Q: What chemical problem does this site on the YybH family protein from Kordiimonas pose?

A: Its strands mix greasy and aromatic side chains with polar ones, and the bordering loops carry aspartates. A helical minibinder has to cover the nonpolar patches while accommodating the polar groups around them. All structures and binding effects here are computed and would need testing by experiment.

Q: The target sequence is: MIAKGMNYVFGLALLAISTTATVQAEENKALYNFVHDNNQAIAKAILEGDADFLSSGYTDDSYLMAPDTPLLRGPAGAHGYWQAVIDSKPAEVKLVTTEVHESGDLAYGTGTLAVTAQDGKVYNSNYVLVFKKIGSEWRLHLDIWTPTPASGK

The starting binder, our initial incumbent, is: SVEELFHEFISLALETLEVRDDPEKVKKLMKRVDELFEKIKASGHKDIIEQAEAFYKMLKEELAQ

Predicted starting complex, target first:
Amino acid sequence: MIAKGMNYVFGLALLAISTTATVQAEENKALYNFVHDNNQAIAKAILEGDADFLSSGYTDDSYLMAPDTPLLRGPAGAHGYWQAVIDSKPAEVKLVTTEVHESGDLAYGTGTLAVTAQDGKVYNSNYVLVFKKIGSEWRLHLDIWTPTPASGK
Amino acid sequence: SVEELFHEFISLALETLEVRDDPEKVKKLMKRVDELFEKIKASGHKDIIEQAEAFYKMLKEELAQ
Repeated sequence: MIAKGMNYVFGLALLAISTTATVQAEENKALYNFVHDNNQAIAKAILEGDADFLSSGYTDDSYLMAPDTPLLRGPAGAHGYWQAVIDSKPAEVKLVTTEVHESGDLAYGTGTLAVTAQDGKVYNSNYVLVFKKIGSEWRLHLDIWTPTPASGK
Repeated sequence: SVEELFHEFISLALETLEVRDDPEKVKKLMKRVDELFEKIKASGHKDIIEQAEAFYKMLKEELAQ
């Protein structure tokens, strides 16, 4: 005599949320949003020709470390650099925010930069933005990018 | 390429700052940072060397705080 089929009682899967990973994700969300919004504002300012906006975001003793460029210092160095980029009239500027991190009074974001020239050529780079906390604000202290192999011909 | 060395140098240096409260991790990471820095200096690429020297100085100042 065969007994009736057994009913399975599926226990509730306990969703194990790592407390370290959850806390890291929440702390990173606000910083990610800041870096993302800052990058969108940078791209917009380059396309609109607003070098004053771009330079105003740097600390007084900032470093701009662009490919094939001597080291540039402070808002004046940044202003001159970005004005030259603006004058080239890029067709598109795209910054993608990949990771963000915070350590004491420093925060940094990493990601990719793509600049499309008027002739359609795309210059791809990896960037690092390092922000320093000045009062209640994050100010850009190091602005660094390096071409990817395809764009560094 | 020297650009790849520079990107790796920057990335490792930032990782070192993330763990600045752990002296053993800092020691291990800085050994590799220093190796990359020497390779960059040996490359002869003047603009990248100048940039790496300025960054390295900032890194040492931050780690000393």

What happens with E3V and Q51V? In helix 1, Glu3 grazes the target's Thr146 and Pro147. In helix 3, Gln51 rests against the target's Met65 and hydrogen-bonds to the backbone of Ala66 and Thr69.

A: The calculation strongly disfavors this mutant and cannot place it reliably. Valine's side chain cannot make those hydrogen bonds, a plausible cause, though the mutations are not separated.

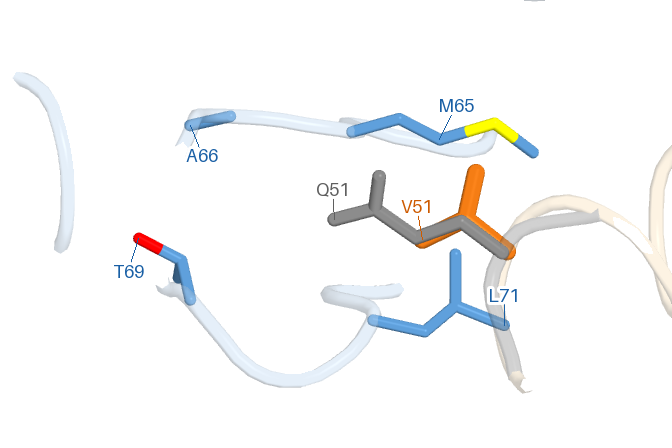
Q51V laid onto the earlier pose near Met65, Ala66 and Thr69, with the old side chain gray, the new one orange and target residues blue. These views use one predicted model apiece and draw its polar contacts as dashes; the description keeps to bonds found in a majority of the models.

Q: And E4D, I10T and E18D, all in helix 1? On the target, Glu4 brushes Pro149, Ile10 meets Val128, and Glu18 lies against His101 with a hydrogen bond.

A: The mutant scores below the incumbent. Asp4 and Thr10 hold no lasting contact, Asp18 only skims the target's Ser103, and the binder's Glu50 loses its hydrogen bond to the target's Leu71 backbone. The shorter side chains probably lack the reach.

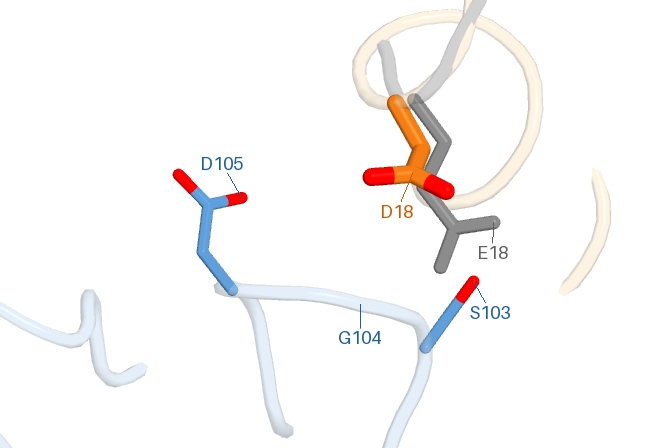
E18D near the target's Ser103, Gly104 and Asp105, with the old binder laid onto the new pose.

Q: What about H7L with L14F? His7 sits against the target's Asn126, and Leu14, further along helix 1, against its Tyr108.

A: The modelled interface deteriorates sharply, leaving no trustworthy pose. Leucine offers Asn126 no polar partner, and phenylalanine may be too bulky, but either could be responsible.

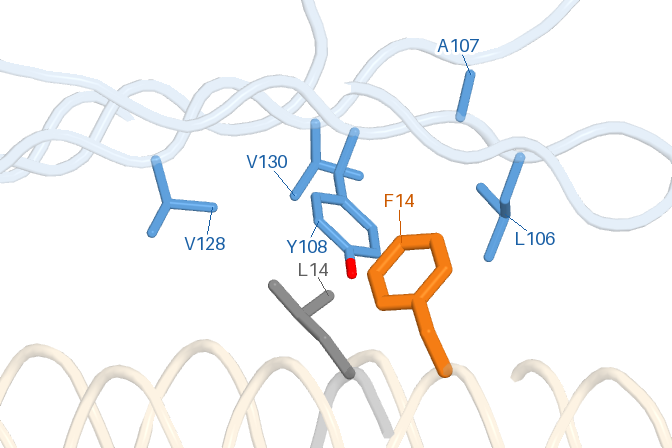
L14F near the target's Leu106, Tyr108 and Val128.

Q: Take L14N, E15R and E18K. Leu14 and Glu18 engage the target's Tyr108 and His101 respectively, while Glu15 has no regular partner.

A: This scores far below the incumbent, and its placement is uncertain. Making a nonpolar contact polar while reversing two nearby charges could disturb this whole stretch of helix.

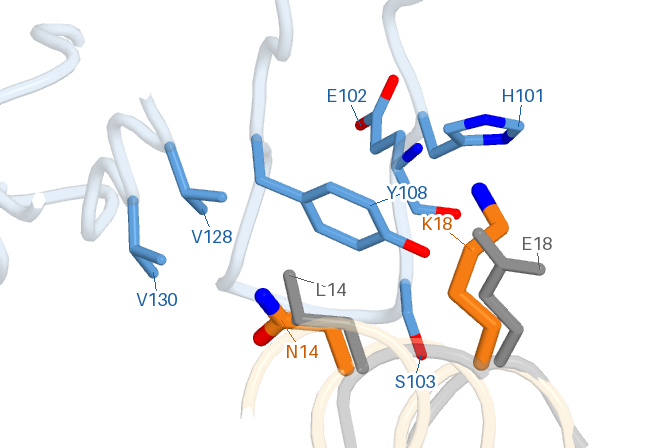
L14N and E18K laid onto the earlier pose near the target's His101, Ser103 and Tyr108.

Q: How do L14V and D47F fare? Leu14 adjoins the target's Tyr108, and Asp47 in helix 3 lies on its loop at Thr69 and Pro70.

A: They are heavily disfavored, with no dependable binding arrangement. Valine may fall short of Tyr108, or a purely nonpolar ring may suit the loop poorly.

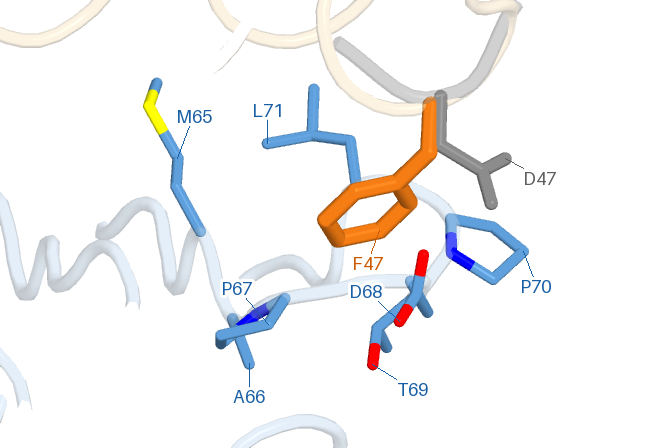
D47F laid onto the earlier pose near the target's Asp68, Thr69 and Pro70.

Q: And L14I with L17V? Besides Leu14's contact with the target's Tyr108, Leu17 hydrogen-bonds through its backbone to the target's Ser103.

A: The mutant falls far below the incumbent, without a credible pose. Both replacements branch close to the backbone, which helices tolerate less well than leucine, so shape may matter as much as greasiness.

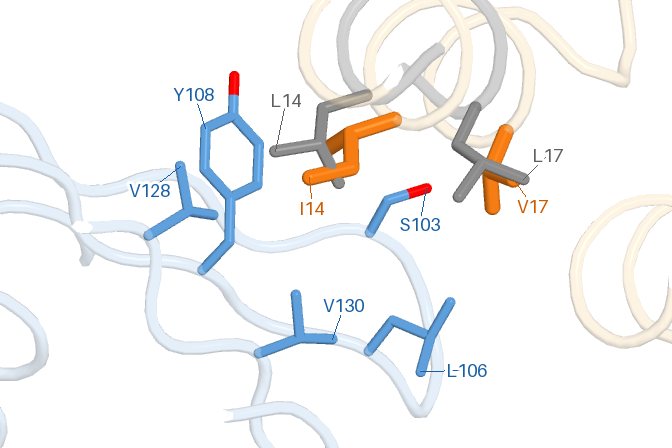
L14I and L17V near the target's Ser103, Leu106 and Tyr108.

Q: What of E4Q, E50K and E62Y? Glu4 brushes the target's Pro149. In helix 3, Glu50 rests on the target's Leu71 and bonds to its backbone, while Glu62 touches the target's Leu106 near the like-charged Asp105.

A: The calculation strongly disfavors them and settles on no reliable pose. Lysine cannot accept a hydrogen bond as glutamate can, which may outweigh any relief of repulsion at position 62.

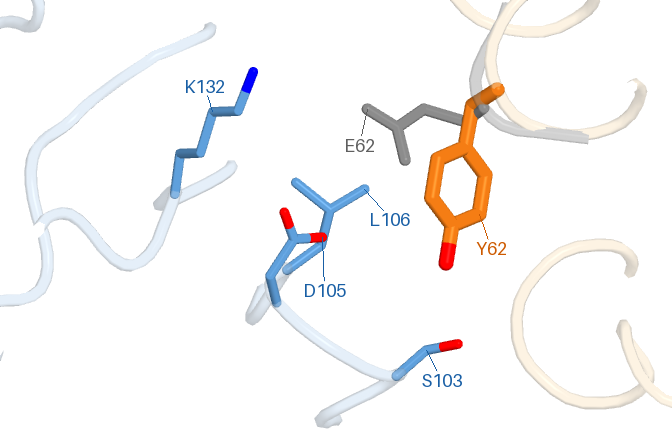
E62Y laid onto the earlier pose near the target's Asp105, Leu106 and Lys132.

Q: Consider E3W and L14M, where Glu3 grazes the target's Thr146 and Pro147 and Leu14 meets its Tyr108.

A: The modelled interface deteriorates greatly, and the binder's position becomes unclear. Tryptophan might crowd the edge, or flexible methionine might fit less snugly than leucine.

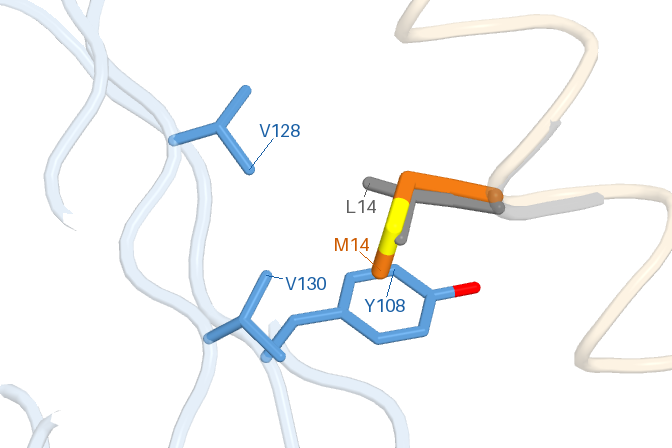
L14M laid onto the earlier pose near the target's Tyr108, Val128 and Val130.

Q: What do D47H and M58F do in helix 3? Asp47 lies on the target's Thr69 and Pro70, and Met58 on its Leu142.

A: The calculation strongly favors this mutant, which becomes the incumbent. On the target, His47 adds Asp68 to the loop contacts, Phe58 spans Leu106, His141 and Leu142, and Leu71 now meets the binder's Ala54. Histidine probably helps by removing a negative charge near Asp68, and phenylalanine by covering more surface, but their shares are unknown.

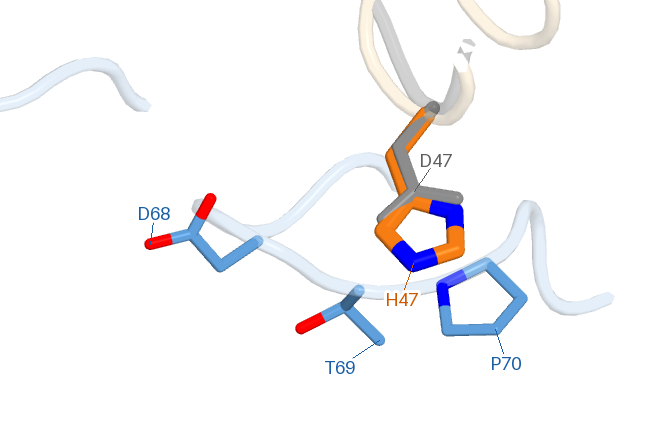
D47H beside the target's Asp68, Thr69 and Pro70.

Q: And K27E alone? Lys27, in helix 2, has no persistent contact with the target.

A: It scores above the incumbent and is carried forward. Glu27 also stays clear of the target, so contacts do not explain the gain. An effect on the binder's own charge balance is possible.

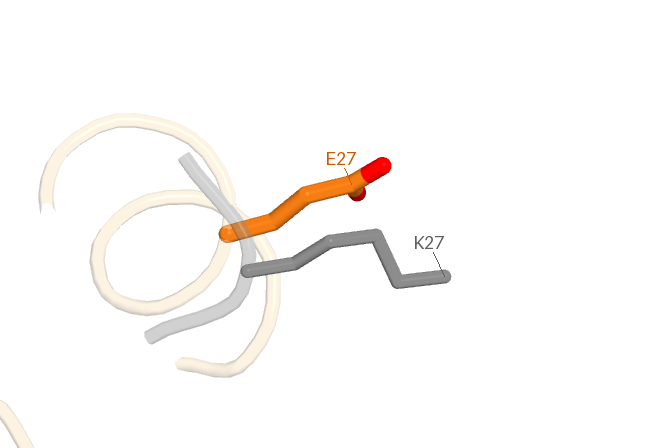
K27E, with no target residue close enough to draw.

Q: What about H7Q alone, replacing the histidine against the target's Asn126?

A: It scores about level with the incumbent, so His7 stays. Gln7 touches and hydrogen-bonds to the target's Thr146 instead, apparently an even trade.

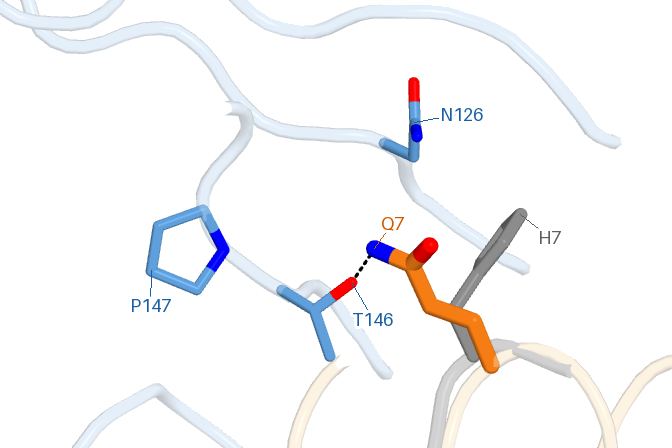
H7Q near the target's Asn126, Thr146 and Pro147.

Q: Next come F6I and F58L. Phe6 in helix 1 covers the target's Ile144 and Thr146, and Phe58 its Leu106, His141 and Leu142.

A: The modelled interface deteriorates severely. Ile6 keeps only Ile144, Leu58 keeps only His141, and the binder's Phe55 loses Ile144. The smaller side chains seem unable to fill the space the rings occupied.

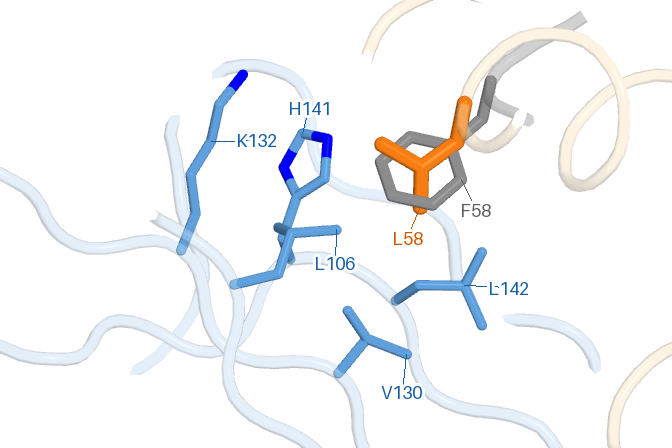
F58L near the target's Leu106, His141 and Leu142.

Q: And F6E, R20Y and E62L? Phe6 covers the target's Ile144 and Thr146, Arg20 in a binder loop hydrogen-bonds to the target's Ser103, backbone included, and Glu62 touches its Leu106 near Asp105.

A: This mutant is strongly disfavored and cannot be positioned with confidence. A charge against Ile144 is likely costly, as is giving up arginine's hydrogen bonds.

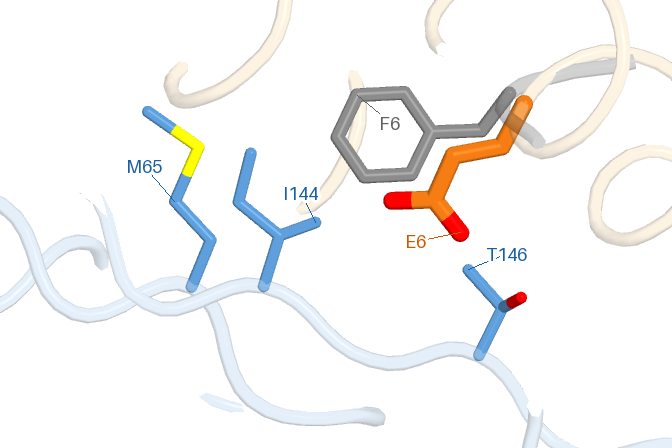
F6E laid onto the earlier pose near the target's Met65, Ile144 and Thr146.

Q: How about L14F with F58I? In the incumbent, Leu14 touches the target's Tyr108 and Val128, and Phe58 its Leu106, His141 and Leu142.

A: The pair scores far lower, and the binder shifts. Phe14 moves to the target's Val130 and Ile58 to its Tyr63. The binder's Arg20 loses its bonds to Ser103, while Glu62 leaves Asp105. Enlarging one side chain and shrinking the other may spoil how the helices seat.

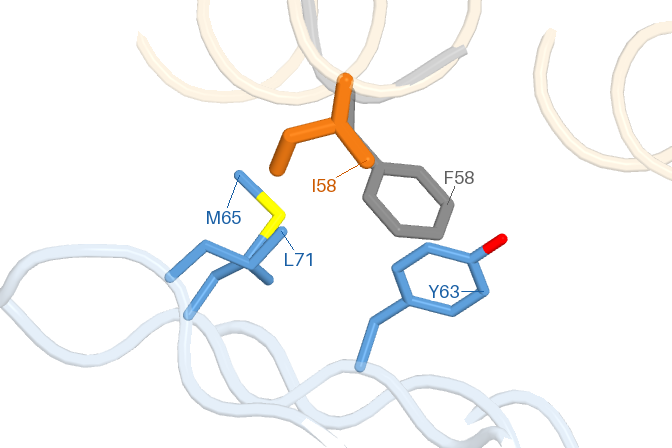
F58I near the target's Tyr63, Met65 and Leu71, with the old binder laid onto the new pose.

Q: What happens with E3N, H7Q and H45R? Glu3 now rests on the target's Pro147 and His7 on its Asn126, while His45, in the loop before helix 3, has no stable partner.

A: The modelled interface improves, making this the incumbent. Arg45 forms a salt bridge with the target's Asp68. Gln7 hydrogen-bonds to the target's Asn126 and Thr146, Asn3 skims Thr146 and Pro147, and the binder's Leu14 loses Val128. Since H7Q alone was neutral, the salt bridge is a likely contributor, though it is not isolated.

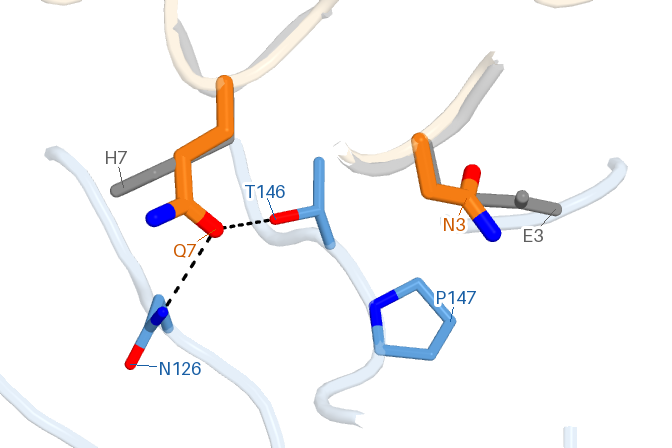
H7Q and E3N near the target's Asn126, Thr146 and Pro147.

Q: And N3D with F58Y? Asn3 skims the target's Thr146 and Pro147, and Phe58 spans its Leu106, His141 and Leu142.

A: The calculation finds little difference, and the incumbent stays. Asp3 rests on Pro147, and Tyr58 keeps His141 and Leu142 but not Leu106. The binder's Leu17 picks up Leu106 while losing its bond to Ser103, and Glu62 loses Leu106. Keeping an aromatic ring probably preserves most of the fit.

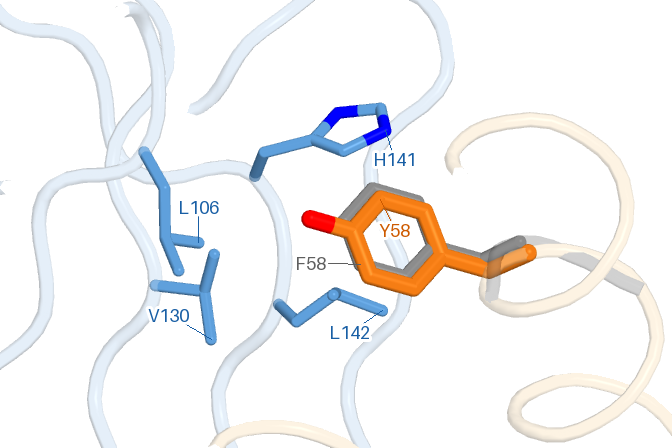
F58Y near the target's Leu106, His141 and Leu142.

Q: Which design is best overall?

A: The one carrying E3N, H7Q, K27E, H45R, D47H and M58F. It scores far above the start, with a confidently predicted interface.

Its sequence is: SVNELFQEFISLALETLEVRDDPEKVEKLMKRVDELFEKIKASGRKHIIEQAEAFYKFLKEELAQ

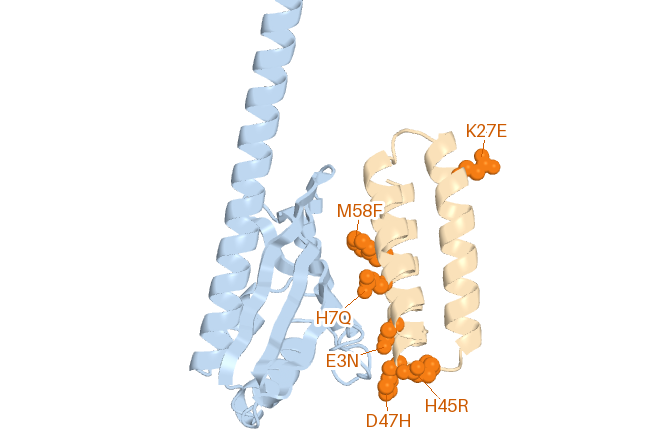
The final complex, with the target pale blue, the binder pale orange and side chains that differ from the start as orange spheres.

Q: So what does this target want from a binder?

A: The predictions favor a nonpolar center with rings at binder positions 6, 55 and 58, covering the target's Ile144, Leu142 and Leu106. The binder's Ile10 and Leu14 extend it to the target's Val128 and Tyr108.

Around that, they favor polar partners. The binder's Gln51 and Glu50 bond to the target's loop backbone, with Arg45 and His47 by its Asp68. Elsewhere, the binder's Glu18 meets His101 and Tyr108, Arg20 meets Ser103, and Gln7 or His7 meets Asn126.

They argue against smaller aliphatic side chains in place of Phe6 or Phe58, against losing the rim's hydrogen bonds, and against replacing Leu14. Each warning rests on mutants with several changes, so it is an inference rather than an isolated effect.